The target was the DUF2190 domain-containing protein from Sphingomonadaceae.

Target sequence: MPANTLLVVTPAEEISSKKIDVGSKVKFVTIGDITEQGAVVIPRGSMVSGDITFKTGKAIGGKSGKFEVAFRTVQVRGTEYALTGVHRQEGKGNTAAALLGSILVSGRSAVMKPGDEGRAFTAAPIPY

Starting minibinder: QEPNYSPFTREYIRLAESAVRQGQPRNFRQIMEAWIEQNPDWEDDEEGRAAMRRFEELLRELQQ

Predicted starting complex, target first:
Amino acid sequence: MPANTLLVVTPAEEISSKKIDVGSKVKFVTIGDITEQGAVVIPRGSMVSGDITFKTGKAIGGKSGKFEVAFRTVQVRGTEYALTGVHRQEGKGNTAAALLGSILVSGRSAVMKPGDEGRAFTAAPIPY
Amino acid sequence: QEPNYSPFTREYIRLAESAVRQGQPRNFRQIMEAWIEQNPDWEDDEEGRAAMRRFEELLRELQQ
Repeated sequence: MPANTLLVVTPAEEISSKKIDVGSKVKFVTIGDITEQGAVVIPRGSMVSGDITFKTGKAIGGKSGKFEVAFRTVQVRGTEYALTGVHRQEGKGNTAAALLGSILVSGRSAVMKPGDEGRAFTAAPIPY
Repeated sequence: QEPNYSPFTREYIRLAESAVRQGQPRNFRQIMEAWIEQNPDWEDDEEGRAAMRRFEELLRELQQ
């Protein structure tokens, strides 16, 4: 499996800009099998580790929270392999000013939920 | 005369450059598409336009 191969990932648990700081570690899992020539190189559900590398809080004037995750490793059959790639998450609801009274807390923070997708890339070839 | 990219965009440019150096047209396309999907309004600011020009330059190199 060559370097720069795409892994589609999803958070293992909800990630909220309200609950994390730069340097927080976050866990993802691969969504589908990543194959090479018909062989599964990275099984679906493989654990991916990432770091929060950037965060802003919500601000006066309705600006949403943001965070960025840098993907670091994927674990495959007990071995960790290096990843690259960054996922940017922004808070929803900035355009929903009419909903301020009903969803204000949830609409101002950046949240990434299980099922939301991120893109990581292999940093080097992975043997199989 | 490197453009002043955010760390986010610089990571994608670095990935795209690596894919071109390694002759990886499929991986290059996936990298560029991932950046575009996260920057749908790239035409509205200088960083986005500069990044797209760089992706197009790399695409031309890849096709040689």

All structures and binding effects described here came from computation rather than measurement.

## Variant 1

With the binder mutations Y12M and E37A, predicted affinity fell far below that of the starting design, the first baseline. Y12 in helix 1 had hydrogen-bonded to the backbone of target V86 and packed against target F121, while E37 in helix 2 had formed a salt bridge with target R119. The variant could not be placed reliably. Losing the tyrosine hydroxyl and ring, the negative charge, or both may have been responsible.

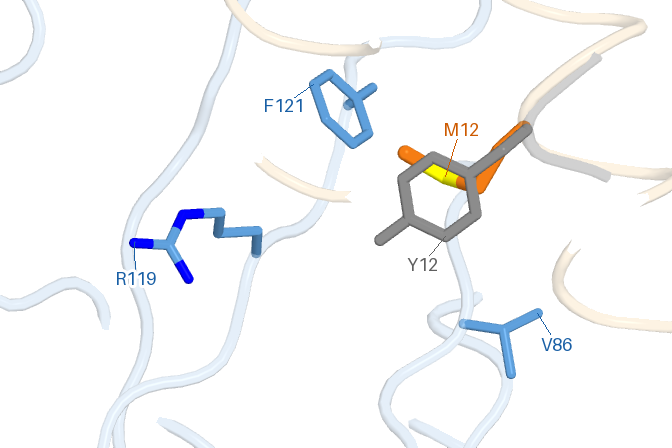
Y12M overlaid on the baseline pose, with the old side chain gray, the new one orange, and target V86, R119 and F121 blue. Only one of the repeated predictions is pictured each time, with dashes for its possible hydrogen bonds; a bond that most other predictions lack is treated as absent in the text.

## Variant 2

E11A with R29L was inferior to the baseline by the score. E11 in helix 1 had lain against target G85 and V86 and hydrogen-bonded to the G85 backbone, whereas R29 in helix 2 had no lasting contact. The new contacts were uncertain, but alanine's methyl group could not have kept that bond, which may explain the decline.

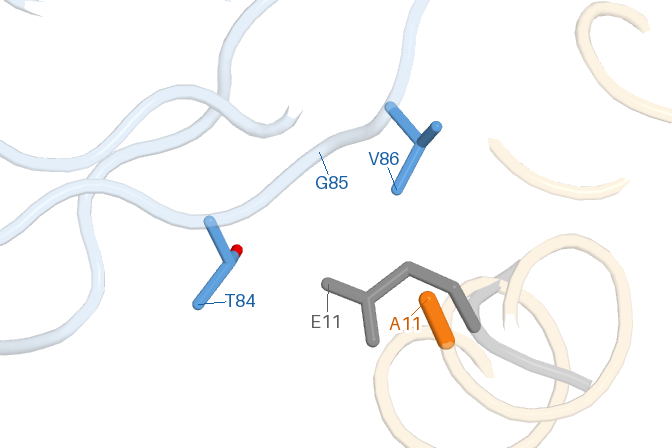
E11A beside target T84, G85 and V86.

## Variant 3

E11D, A19N, N27Q and I31Y sent computed binding sharply down. In helix 2, N27 had hydrogen-bonded to the backbone of target A3 and N4, and I31 had rested on target F121. A19 in helix 1 had only grazed target N4. No dependable binding mode emerged. Hydrogen bonds need precise spacing, so shortening binder residue 11 or lengthening residue 27 may have broken them, and tyrosine may have crowded position 31.

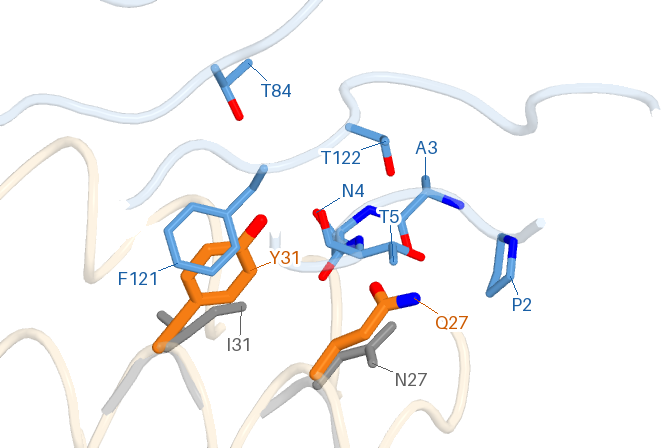
N27Q and I31Y overlaid on the baseline pose, near target A3, N4 and F121.

## Variant 4

The binder mutations Q1S, N4E, F8Q and S18D were expected to hurt greatly. The first two changed loop residues without steady target partners. In helix 1, F8 had packed against target E68, V86 and R88, and S18 had hydrogen-bonded to target N4. The new arrangement was unresolved, but plausible costs were the loss of a broad aromatic face and a charge replacing a small hydroxyl.

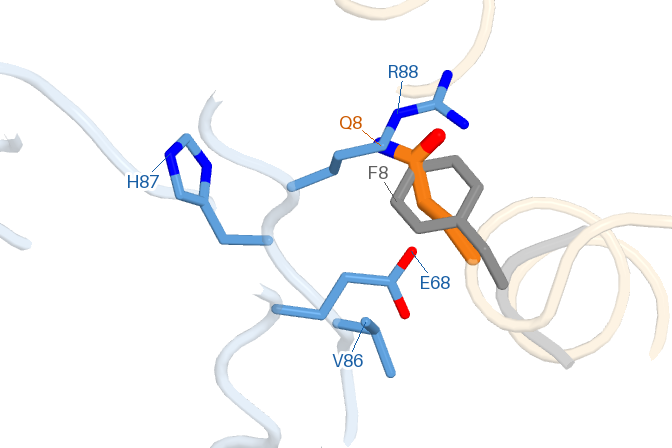
F8Q with target E68, V86, H87 and R88.

## Variant 5

Combining Y12N, Q30Y, I31V and A34P made predicted affinity fall steeply. Along helix 2, Q30 had leaned on target L6 and I31 on target F121, while A34 had brushed target R119 and F121. The variant had no trustworthy placement. Proline lacks the backbone hydrogen that a helix uses, so it may have distorted this stretch, and smaller side chains at binder positions 12 and 31 may have loosened the packing.

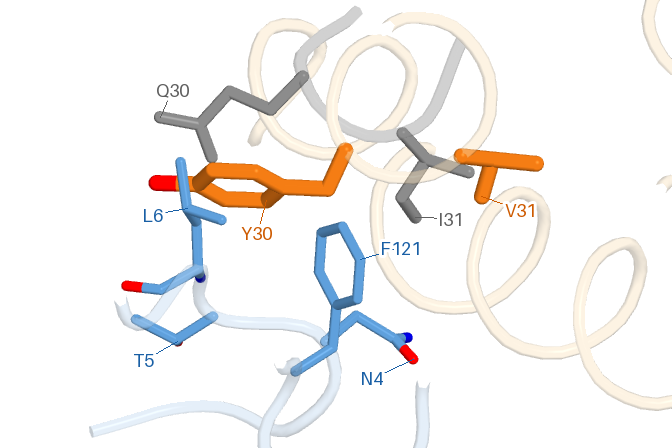
Q30Y and I31V superimposed on the baseline pose, near target L6 and F121.

## Variant 6

E11S, Q22M, I31F and Q38E gave a design far inferior by the score. Q38 in helix 2 had hydrogen-bonded to the backbone of target R88, and Q22 in helix 1 had lightly touched target A3 and N4. No new contacts could be assigned. Glutamate lacks glutamine's amide donor, serine may have fallen short of target G85, and phenylalanine may have fitted poorly against target F121, but these possibilities could not be separated.

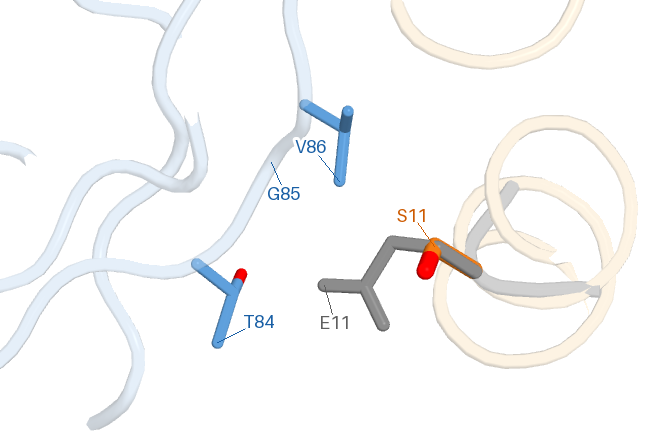
E11S overlaid on the baseline pose, beside target T84, G85 and V86.

## Variant 7

After S18A, A19L, N27P and E37D, computed binding went down by a wide margin. Binder S18 and N27 had both hydrogen-bonded to target N4, and neither replacement offered a polar side chain. Aspartate kept the charge of E37 with less reach toward target R119. The pose was uncertain, so weakened polar pairing was only a likely explanation.

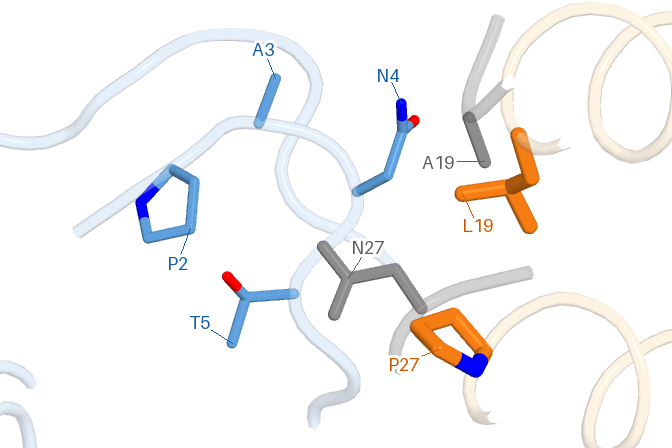
N27P and A19L near target P2, A3, N4 and T5.

## Variant 8

Together, E11M, L15M, I31V and E37A were expected to hurt. L15 in helix 1 and I31 in helix 2 had both pressed against target F121, and their replacements could not be positioned with confidence. The variant also gave up the glutamates that had bonded to target G85 and R119. That could account for the result, although no single mutation was isolated.

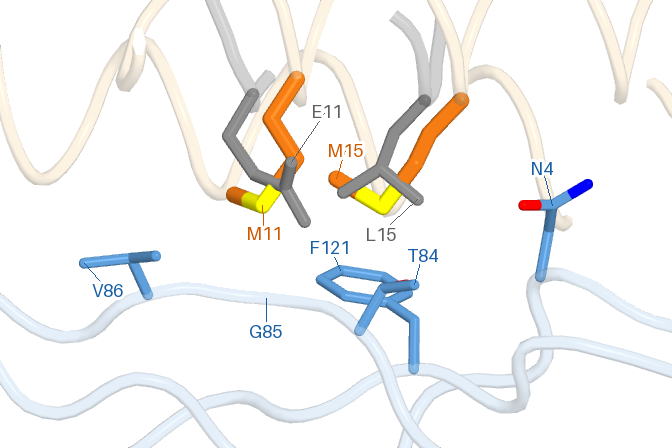
L15M and E11M with target T84, G85, V86 and F121.

## Variant 9

S6W and A34P brought a large fall in predicted affinity. Binder S6, in a loop, had merely skimmed target R88, and A34 had been just as lightly engaged with target R119 and F121. No reliable complex was obtained. Small residues can matter because they leave room, so tryptophan may have been too bulky, or proline may again have disturbed helix 2.

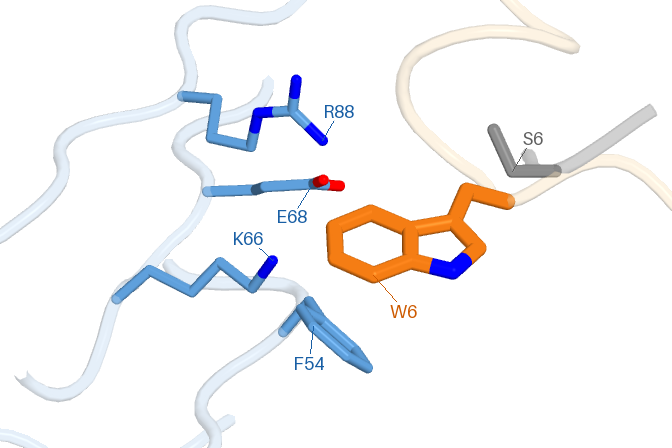
S6W with target F54, K66, E68 and R88.

## Variant 10

The helix 1 mutations F8Y, Y12T, R14Y and S18N were far inferior by the score. R14 had no steady partner, but the other three residues had all engaged the target. The new geometry remained unclear. Threonine was probably too short to replace the bond from Y12 to target V86, and an added hydroxyl at binder position 8 may have upset the packing there.

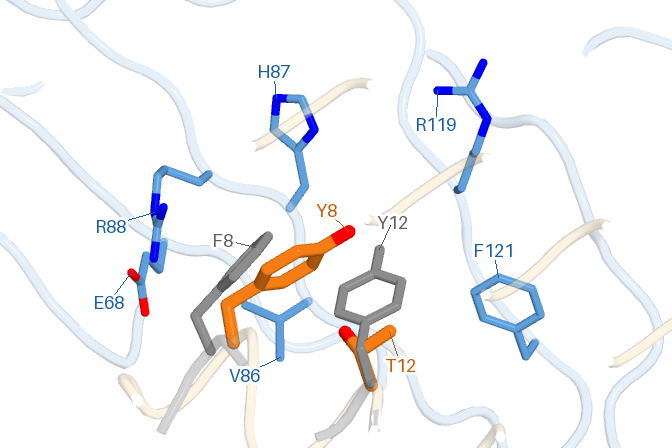
F8Y and Y12T set onto the baseline pose, near target E68, V86, R88 and F121.

## Variant 11

With S6G and N27L, computed binding dropped a long way. Leucine resembles asparagine in size but lacks the amide suited to bonding with the backbone of target A3 and N4. Glycine may also have loosened the binder loop near target R88. Either change could have contributed, and the variant had no dependable pose to distinguish them.

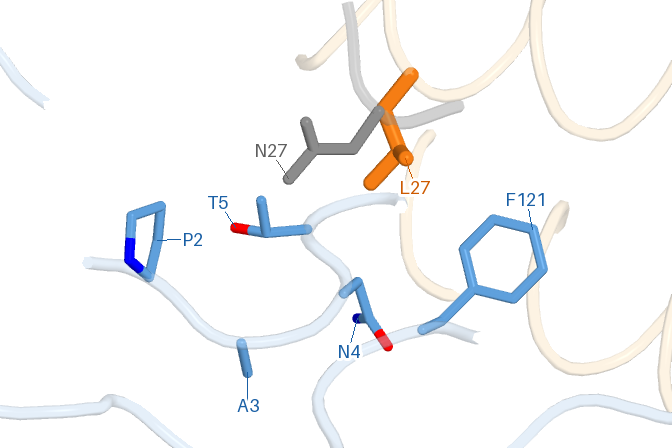
N27L near target A3, N4, T5 and F121.

## Variant 12

F8Y, E11D, Y12H and R14G were expected to hurt severely. Binder F8, E11 and Y12 had all converged on target V86, so this variant altered a whole patch of helix 1, and its placement became uncertain. The shorter aspartate and histidine may have missed the target backbone, while glycine, which favors helices poorly, may have destabilized the scaffold.

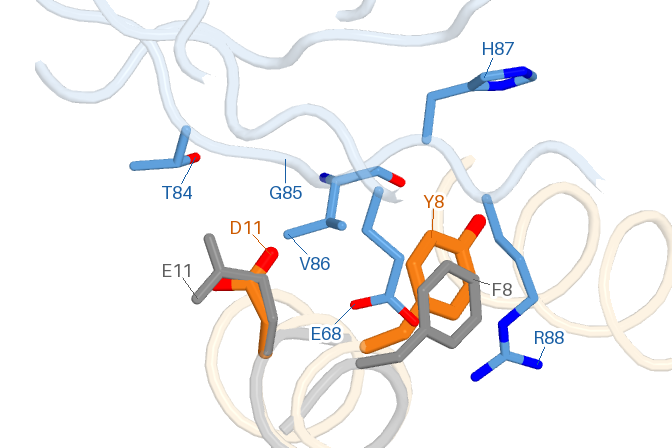
F8Y and E11D overlaid on the baseline pose, beside target E68, G85, V86 and R88.

## Variant 13

With L15M and E33Q, predicted affinity rose greatly. In helix 1, L15 had packed only against target F121, whereas M15 kept that contact and also reached target T84 and G85. Methionine is longer and unbranched, which probably let it follow this surface more closely. In helix 2, I31 gained packing against target N4, A34 settled onto target F121, and Q38 added a hydrogen bond to the backbone of target V86.

Binder position 33 had no steady contact before or after, so the structure pointed toward L15M, though it was not tested alone. In variant 8, the accompanying mutations may have masked any benefit from it. Both L15M and E33Q were carried into the new baseline.

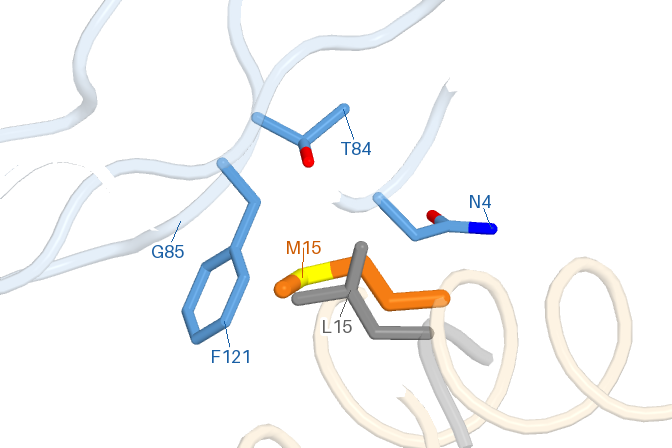
L15M among target N4, T84, G85 and F121.

## Variant 14

Adding Q38N and D45T made computed binding go down from the new baseline. Binder Q38 had hydrogen-bonded to the backbone of both target V86 and R88. N38 still bonded to R88 and now packed against it, but lost the V86 bond, and binder E11 also lost its packing against V86. Asparagine, one methylene shorter, probably could not span both sites. Binder loop position 45 had no steady contact in either form. Neither mutation was kept.

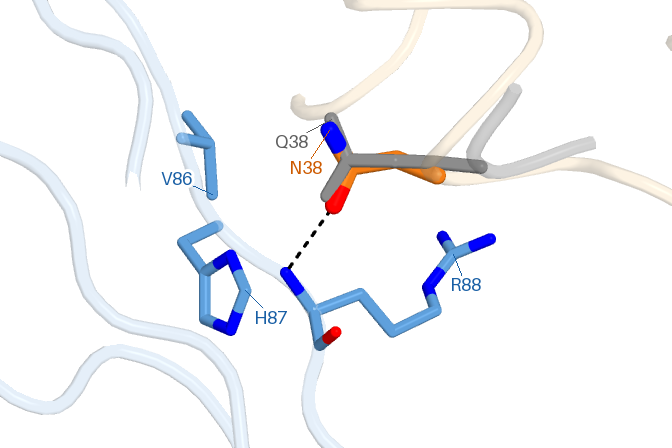
Q38N alongside target V86, H87 and R88.

## Variant 15

The binder mutations N4D, Q22R, P25E and E43K were superior to the baseline by the score. In helix 1, Q22 had only grazed target A3 and N4, whereas R22 packed against A3. Arginine has a long hydrocarbon stem, which may have supplied the extra reach. Binder loop positions 4 and 43 and helix 2 position 25 remained without steady contacts, though effects on charge or helix stability were possible. All four mutations entered the baseline, with the credit undivided.

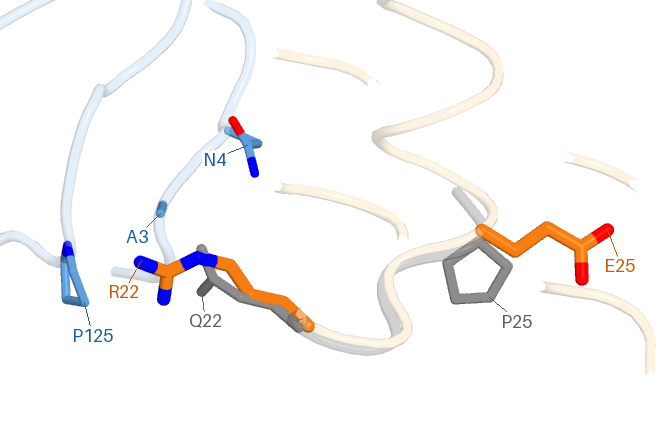
Q22R and P25E with target A3, N4 and P125.

## Variant 16

On this baseline, F8D, Y12L, N27T and E37Y lowered predicted affinity drastically. Binder Y12 had packed against target V86 and bonded to its backbone, and N27 had done likewise at target N4. The variant could not be placed securely. Leucine had no hydroxyl to offer, tyrosine could not form the salt bridge with target R119, and aspartate may have been repelled by target E68.

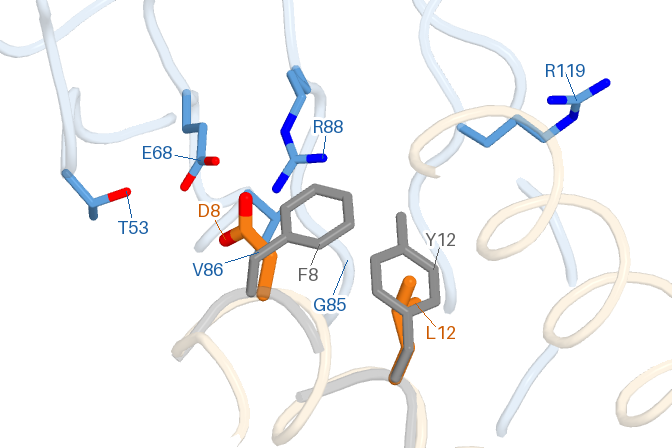
F8D and Y12L superimposed on the baseline pose, near target E68, V86, R88 and R119.

## Variant 17

F8L, R22Q, Q24R and N39H were expected to hurt substantially. In the binder's loops, Q24 had hydrogen-bonded to target N4 and the A3 backbone, and N39 to target R88. The new contacts were uncertain. Replacing these amides may have disrupted the bonds, leucine offered less surface than F8, and reverting R22 probably gave up its packing against target A3. The baseline stayed unchanged.

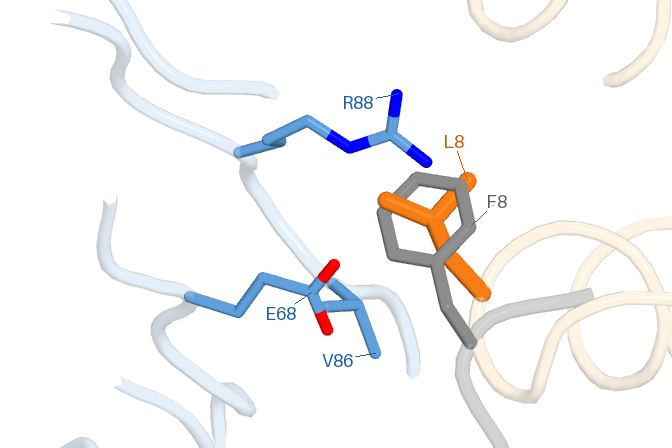
F8L beside target E68, V86 and R88.

## The resulting design

Variant 15 was the best overall, far superior to the start by the score and with a confidently predicted interface. It carried N4D, L15M, Q22R, P25E, E33Q and E43K.

Final sequence: QEPDYSPFTREYIRMAESAVRRGQERNFRQIMQAWIEQNPDWKDDEEGRAAMRRFEELLRELQQ

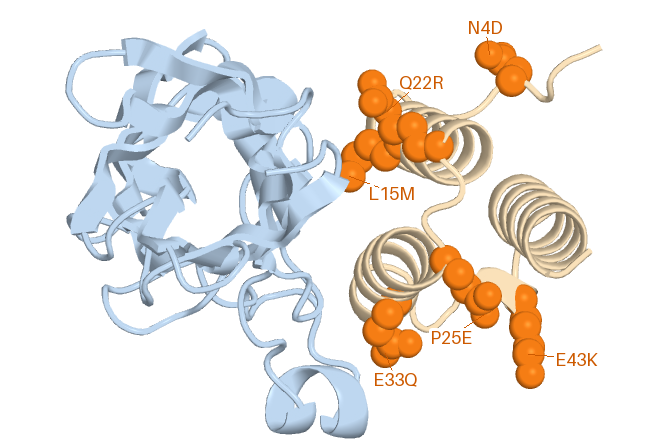
The final complex, with the target pale blue, the binder pale orange, and side chains that differ from the start as orange spheres.

For packing, the predictions favored a flexible nonpolar methionine at binder position 15, spanning target T84, G85 and F121, with I31 and a small A34 also meeting F121. Aromatic binder F8 covered target E68, V86 and R88, while the long side chains of R22 and Q30 reached target A3 and L6, respectively.

They also favored polar groups at the right distance from the target's backbone: binder E11 for target G85, Y12 for target V86, and Q38 for target V86 and R88. Neutral binder S18, Q24 and N27 bonded around target A3 and N4, while acidic E37 and the amide of N39 paired with target R119 and R88.

The predictions disfavored variants that shortened or removed these polar groups, replaced binder F8, or put proline into helix 2. Because every variant combined mutations, these preferences were firmer for each patch than for any single residue.